# Side-chain edits in a minibinder against ribosomal protein L14e

The target was the 50S ribosomal protein L14e from Candidatus Micrarchaeota.

Target sequence: MIVEVGRVCVKKYGRDAGSRAVITKVGNDGFVTIITSKRQKERKCNTRHLEFLNEKVDIGNKELLDKTLGISKKEHPEKEQKRKGKK

Starting binder sequence: SKKLKKIYKKILKKLKEEGAPKRMYKKVERYYNMAENEGLEEEQFQDMLEDEFYEYLFKKRLNN

This is the structural model for those sequences.
Amino acid sequence: MIVEVGRVCVKKYGRDAGSRAVITKVGNDGFVTIITSKRQKERKCNTRHLEFLNEKVDIGNKELLDKTLGISKKEHPEKEQKRKGKK
Amino acid sequence: SKKLKKIYKKILKKLKEEGAPKRMYKKVERYYNMAENEGLEEEQFQDMLEDEFYEYLFKKRLNN
């Protein structure tokens, strides 16, 4: 399994167990930073508590990242649309 | 910090209730020292402890 930014995982234990997760930063101490479908706040997580999937996502692509996590947030386009621009 | 220490004491109580081995106490202490040294947020520390505690419970049940 490959510990890298954009790796899609499933959280194995704890509060978010069963949730899809994506690695957003790789640490040097056996920890990574993740976000999960249930909580998008970045948190440190031990790699032993993740099940690594054969799937990657570009975390710079918010729409794809949200889709991969199963988050239905239309605010990204509407936020940009807030330049008001229906004009 | 006072809030991190309170969280630490709560998990120690849970370990005692579960009859957890000394290895689990050492692991939790190591997480507590990390949390204080690195200034982890309370939610971050609690999440790490819950991950370890539920892993322990899951594996304990597999051995029973």
């Amino acid at each position: 399994m490959i510990v890298e930014v954009g790796r899609v995982c499933v959280k194995k234990y704890g509060r978010d167990a069963g949730s899809r997760a994506v690695i957003t930063k790789v640490g040097n101490d056996g920890f990574v930073t993740i976000i999960t479908s249930k909580r998008q706040k970045e948190r440190k997580c031990n790699t032993r508590h993740l099940e690594f999937l054969n799937e990657k996502v570009d975390i710079g692509n918010k729409e794809l990242l949200d889709k991969t996590l199963g988050i239905s947030k239309k605010e990204h386009p509407e936020k940009e649309q807030k330049r008001k621009g229906k004009k | 910090s006072k809030k991190l220490k309170k969280i630490y004491k709560k998990i120690l109580k849970k370990l005692k209730e579960e009859g957890a081995p000394k290895r689990m106490y050492k692991k939790v202490e190591r997480y507590y020292n990390m949390a204080e040294n690195e200034g982890l947020e309370e939610e971050q520390f609690q999440d790490m402890l819950e991950d370890e505690f539920y892993e322990y419970l899951f594996k304990k049940r597999l051995n029973n």

All structures and binding outcomes described here were predicted by computer, not measured.

## Candidate 1: p.Lys22Glu

With p.Lys22Glu, predicted binding was essentially unchanged. Neither lysine nor glutamate at this helix 2 position made a lasting contact with the target, which probably explained why reversing the charge mattered little. The starting design remained the template, the best design so far and the basis for further edits.

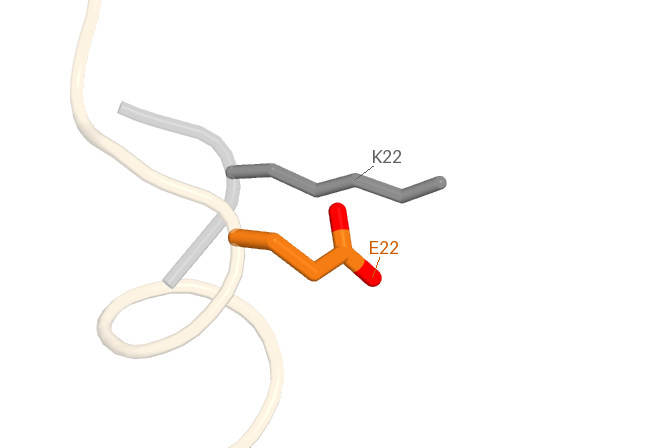
Close-up of p.Lys22Glu, with the old side chain in gray and the new in orange; target residues, blue in these views, are too distant to appear. Only one of the repeated predictions is pictured each time, with dashes for its possible hydrogen bonds; only those that persist from model to model count as bonds in the text.

## Candidate 2: p.Asp47Lys

The edit p.Asp47Lys was predicted to impair binding severely. In binder helix 3, Asp47 had formed salt bridges with target Arg39 and Arg43 and rested against the latter. Lysine would bring a positive charge to these arginines, probably turning attraction into repulsion. The candidate could not be placed reliably on the target and was dropped.

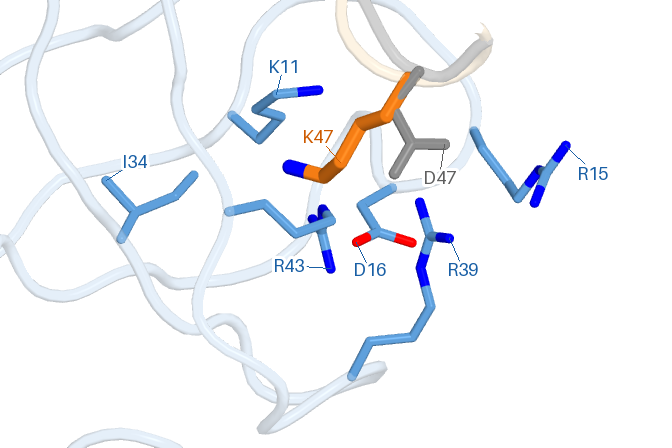
p.Asp47Lys overlaid on the template's pose, near target Lys11, Arg15, Arg39 and Arg43.

## Candidate 3: p.Gln44His

Predicted binding was reduced by p.Gln44His. Binder Gln44, in helix 3, had lain against target Arg43 and Lys44 and hydrogen-bonded to the Lys44 backbone. Histidine still touched Arg43 but bonded to the backbone of target Glu42 instead. Its rigid ring may have fitted this strand less well than an amide, and the template was retained.

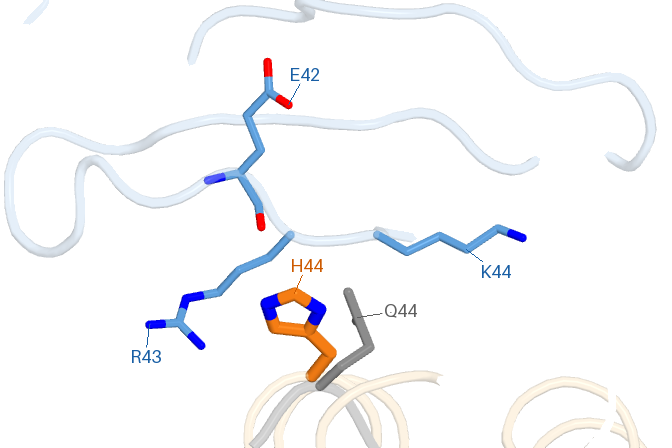
p.Gln44His beside target Glu42, Arg43 and Lys44.

## Candidate 4: p.Gln44Asp/p.Asp47Gln/p.Asp51Phe

This combination was predicted to destabilize the complex greatly. It replaced the amide that bonded to the target Lys44 backbone and removed the helix 3 charges paired with target Arg39 and Arg43 (Asp47) and Lys11 (Asp51). Losing those acids was a plausible cause, but no dependable pose emerged and the effects could not be separated. None of the edits was kept.

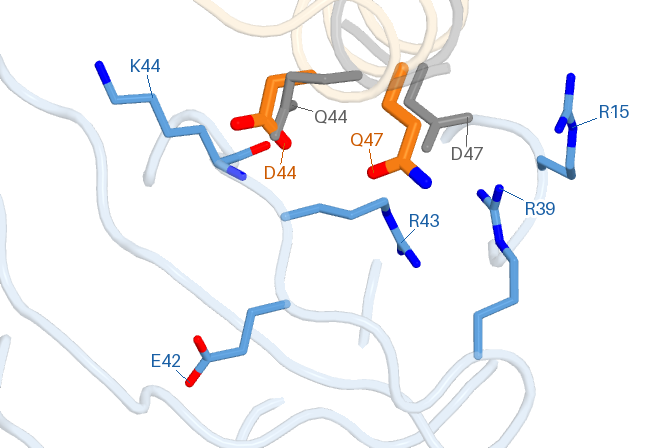
p.Gln44Asp and p.Asp47Gln overlaid on the template's pose, near target Arg39, Arg43 and Lys44.

## Candidate 5: p.Glu38Lys/p.Met48Gln/p.Lys59Val

The predicted effect of these edits was strongly negative. Binder Glu38, in helix 2, had paired with target Lys44, which a lysine would be expected to repel. In helix 3, Met48 had covered target Phe31 and Lys44, a role less suited to polar glutamine, while Lys59 only grazed target Tyr13. The binding mode became uncertain, leaving these explanations tentative, and the template stood.

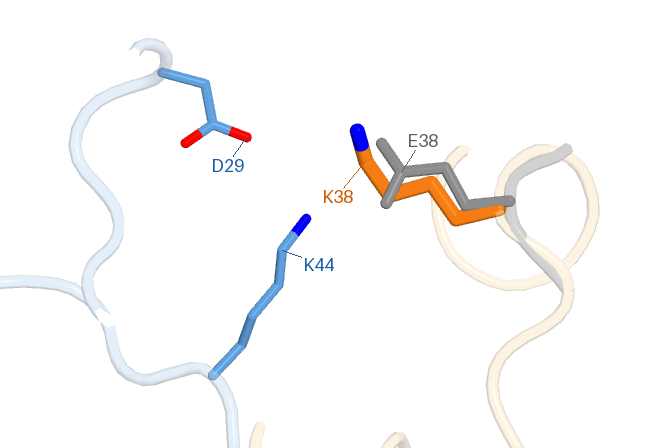
p.Glu38Lys overlaid on the template's pose, near target Asp29 and Lys44.

## Candidate 6: p.Asp47Ser/p.Asp51Asn/p.Phe58Leu

Together, these helix 3 edits were predicted to diminish binding sharply. Serine and asparagine could offer hydrogen bonds but no charge to target Arg39, Arg43 and Lys11, and leucine removed the aromatic ring that had met target Tyr13. Any of these losses could have contributed. The candidate had no reliable pose and was set aside.

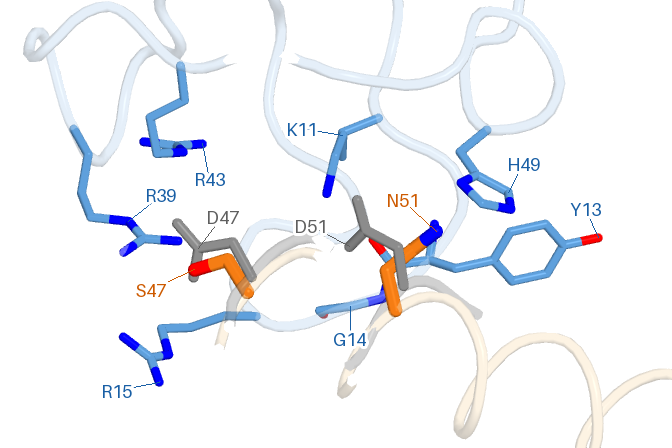
p.Asp47Ser and p.Asp51Asn overlaid on the template's pose, near target Lys11, Arg39, Arg43 and His49.

## Candidate 7: p.Glu43Lys/p.Glu52Gln/p.Glu55Ile

Predicted binding was greatly reduced by this set of helix 3 edits. Binder Glu52 and Glu55 had both formed salt bridges with target Arg48 and touched His49; Glu55 also hydrogen-bonded to His49 and lay against Tyr13. Binder Glu43 had only brushed target Lys41. Withdrawing negative charge from such a basic surface probably hurt, although no trustworthy pose was available to show how. The template was retained.

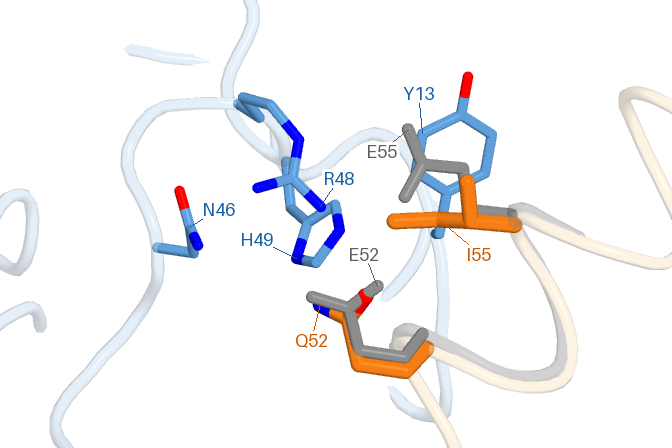
p.Glu52Gln and p.Glu55Ile overlaid on the template's pose, near target Tyr13, Asn46, Arg48 and His49.

## Candidate 8: p.Glu38Tyr/p.Asp51Met/p.Glu55Trp

These edits were predicted to impair binding severely. Larger, uncharged side chains replaced the acids paired with target Lys44, Lys11 and Arg48, respectively. The added hydrophobic surface apparently could not compensate for the salt bridges, though crowding was also possible. The complex could not be modelled with confidence, and the edits were discarded.

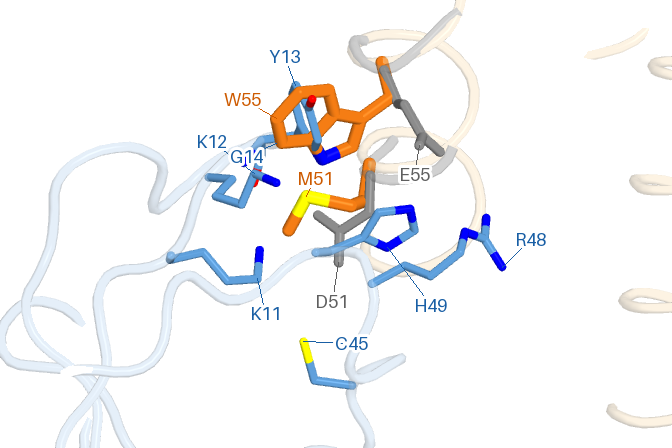
p.Asp51Met and p.Glu55Trp overlaid on the template's pose, near target Lys11, Tyr13, Arg48 and His49.

## Candidate 9: p.Gln44Asn

Predicted binding was improved by p.Gln44Asn. Like glutamine, asparagine lay against target Arg43 and Lys44 and hydrogen-bonded to the Lys44 backbone, so the contacts alone did not explain the gain. An amide shorter by one methylene may have made the same bond with less loss of flexibility. This candidate became the template.

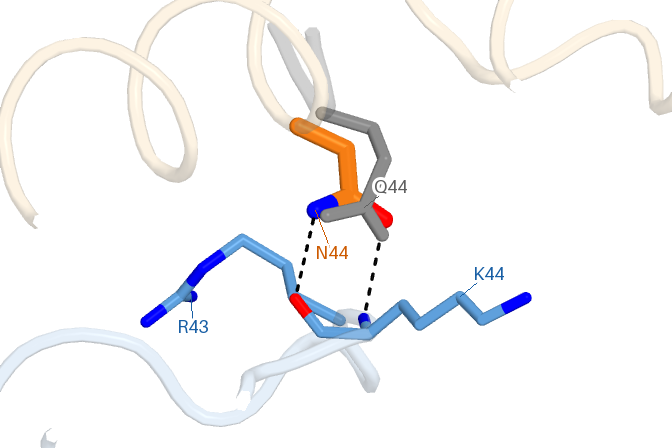
p.Gln44Asn beside target Arg43 and Lys44.

## Candidate 10: p.Glu41Asp/p.Asn44Gln/p.Asp51Asn

This combination had a strongly negative predicted effect. Binder Asp41, in a loop, preserved the salt bridge to target Lys41, and Gln44 made the same contacts as asparagine. Asn51 still touched target His49, but its link to Lys11 changed from a salt bridge to a hydrogen bond.

Nearby pairings shifted too: binder Asp47 traded its salt bridge with target Arg43 for one with Lys11, binder Glu43 moved from target Arg15 to Arg43, and binder Met48 lost contact with target Lys44. Neutralizing position 51 may have prompted this rearrangement, but the candidate also undid the favorable p.Gln44Asn, so no single edit could be blamed. The template stood.

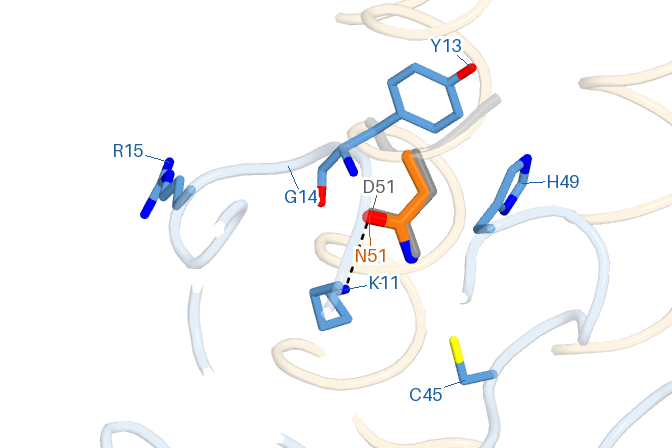
p.Asp51Asn near target Lys11, Tyr13, Arg15 and His49.

## Candidate 11: p.Lys16Arg/p.Phe58Tyr/p.Asn64Gln

These edits were predicted to boost binding. Binder positions 16, in helix 1, and 64, at the C terminus, had no persistent target contact before or after. In helix 3, Tyr58 leaned against target Tyr13 as phenylalanine had. Its location made it the likeliest contributor, but it gained no new contact and was not tested alone. All three edits entered the template.

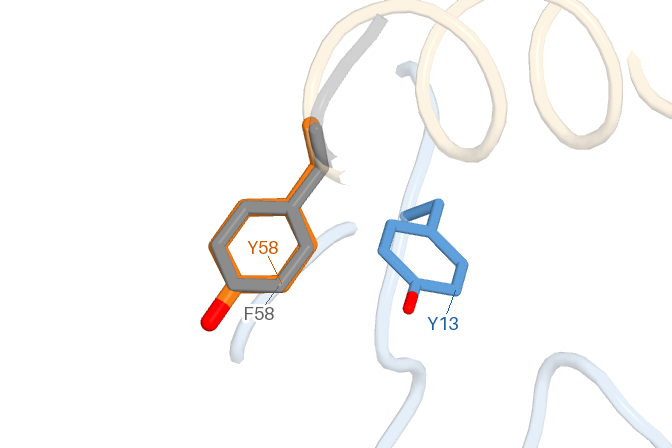
p.Phe58Tyr beside target Tyr13.

## Candidate 12: p.Glu55Ile

On its own, p.Glu55Ile was predicted to destabilize the complex greatly. Isoleucine still touched target Tyr13 and His49 but lost glutamate's salt bridge and packing with Arg48 and its hydrogen bond to His49. Other binder contacts also disappeared: Asp51 with target His49, the Glu52 salt bridge with Arg48, and Tyr58 with Tyr13. The carboxylate therefore seemed to anchor this stretch of helix 3, and Glu55 was retained.

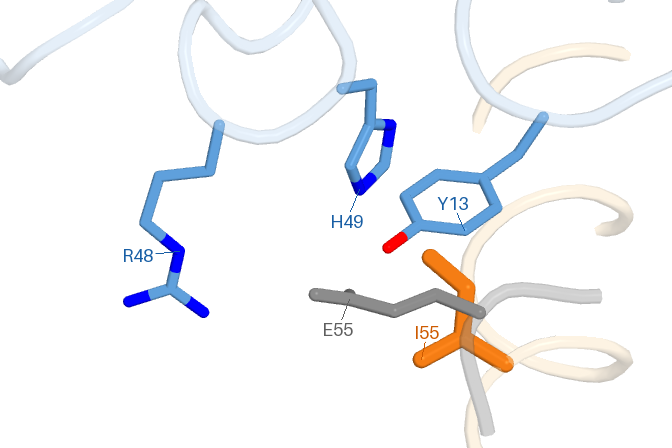
p.Glu55Ile beside target Tyr13, Arg48 and His49.

## Candidate 13: p.Asn44Glu

The edit p.Asn44Glu was predicted to diminish binding. Glutamate kept the contacts with target Arg43 and Lys44, including the backbone hydrogen bond, but formed no salt bridge with either. The contacts left the decline unexplained, though it was consistent with a preference for a short amide here. Asn44 stayed in the template.

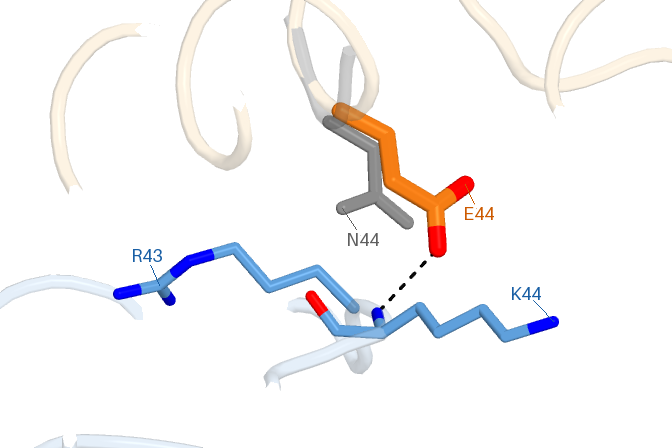
p.Asn44Glu beside target Arg43 and Lys44.

## Candidate 14: p.Lys22Glu

Applied to the current template, p.Lys22Glu left predicted binding about the same. Again, neither side chain at this helix 2 position engaged the target consistently, suggesting that added negative charge offered little without a nearby partner. The edit was not adopted.

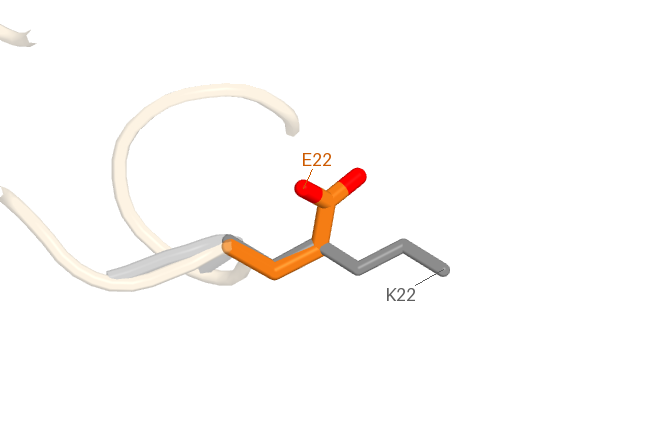
p.Lys22Glu, with no target residue near enough to be drawn.

## Candidate 15: p.Asp47Glu/p.Asp51Arg/p.Tyr54Glu

Predicted binding was sharply reduced by these helix 3 edits. Glu47 preserved the charge facing target Arg39 and Arg43 but lengthened the side chain, while Arg51 put a positive charge where aspartate had paired with target Lys11. Binder Tyr54 had only skimmed target Tyr13 and Gly14. Repulsion at position 51 was a plausible cause, but the edits were not separated and no credible pose resulted. The template was retained.

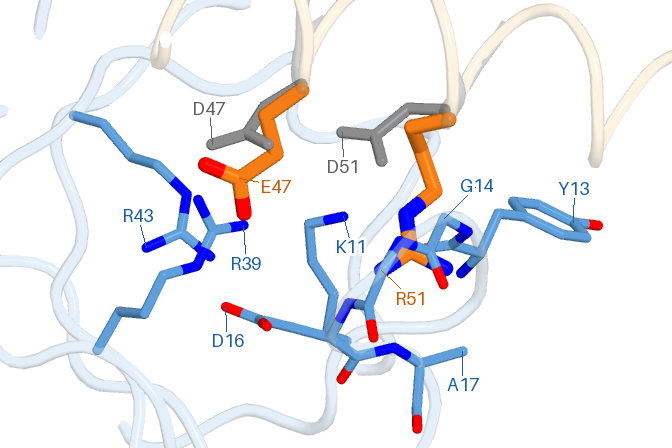
p.Asp47Glu and p.Asp51Arg overlaid on the template's pose, near target Lys11, Arg15, Arg39 and Arg43.

## Candidate 16: p.Lys10Arg

With p.Lys10Arg, predicted binding was effectively unchanged. This helix 1 edit conserved the positive charge, and neither residue maintained contact with the target. It was not carried forward.

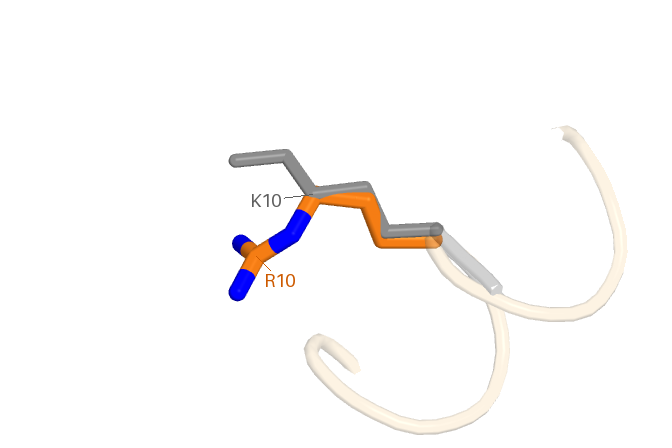
p.Lys10Arg, with no target residue near enough to be drawn.

## The final design and the target's preferences

The best design was candidate 11, which carried p.Lys16Arg/p.Gln44Asn/p.Phe58Tyr/p.Asn64Gln. Its predicted binding was greatly improved over the start, and its interface was modelled with confidence.

Final binder sequence: SKKLKKIYKKILKKLREEGAPKRMYKKVERYYNMAENEGLEEENFQDMLEDEFYEYLYKKRLNQ

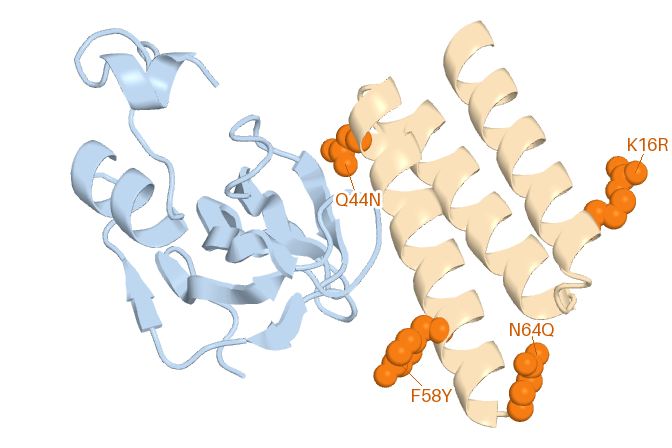
The final complex, with the target in pale blue, the binder in pale orange and side chains that differ from the start as orange spheres.

The predictions favored an acidic face on binder helix 3, matched to the target's basic strands and loops. Single edits gave the clearest support to Asp47, opposite target Arg39 and Arg43, and Glu55, opposite Arg48 and His49. Binder Asp51 paired with target Lys11, Glu52 with Arg48, and Glu43 with Arg15 and Arg39; outside that helix, Glu38 paired with target Lys44 and Glu41 with Lys41. These acids were edited only in combinations, so their individual importance was less certain.

At binder position 44, the predictions favored asparagine, a short, neutral amide bonded to the target Lys44 backbone. Aromatic and nonpolar side chains completed the modelled interface: binder Tyr31, Met34 and Met48 covered target Phe31, Tyr31 also hydrogen-bonded to target Asn46, and Tyr58 met target Tyr13.

The edits tried at binder positions 10 and 22, away from the interface, offered no predicted advantage. Above all, the predictions argued against replacing the paired acids with basic, neutral or hydrophobic side chains.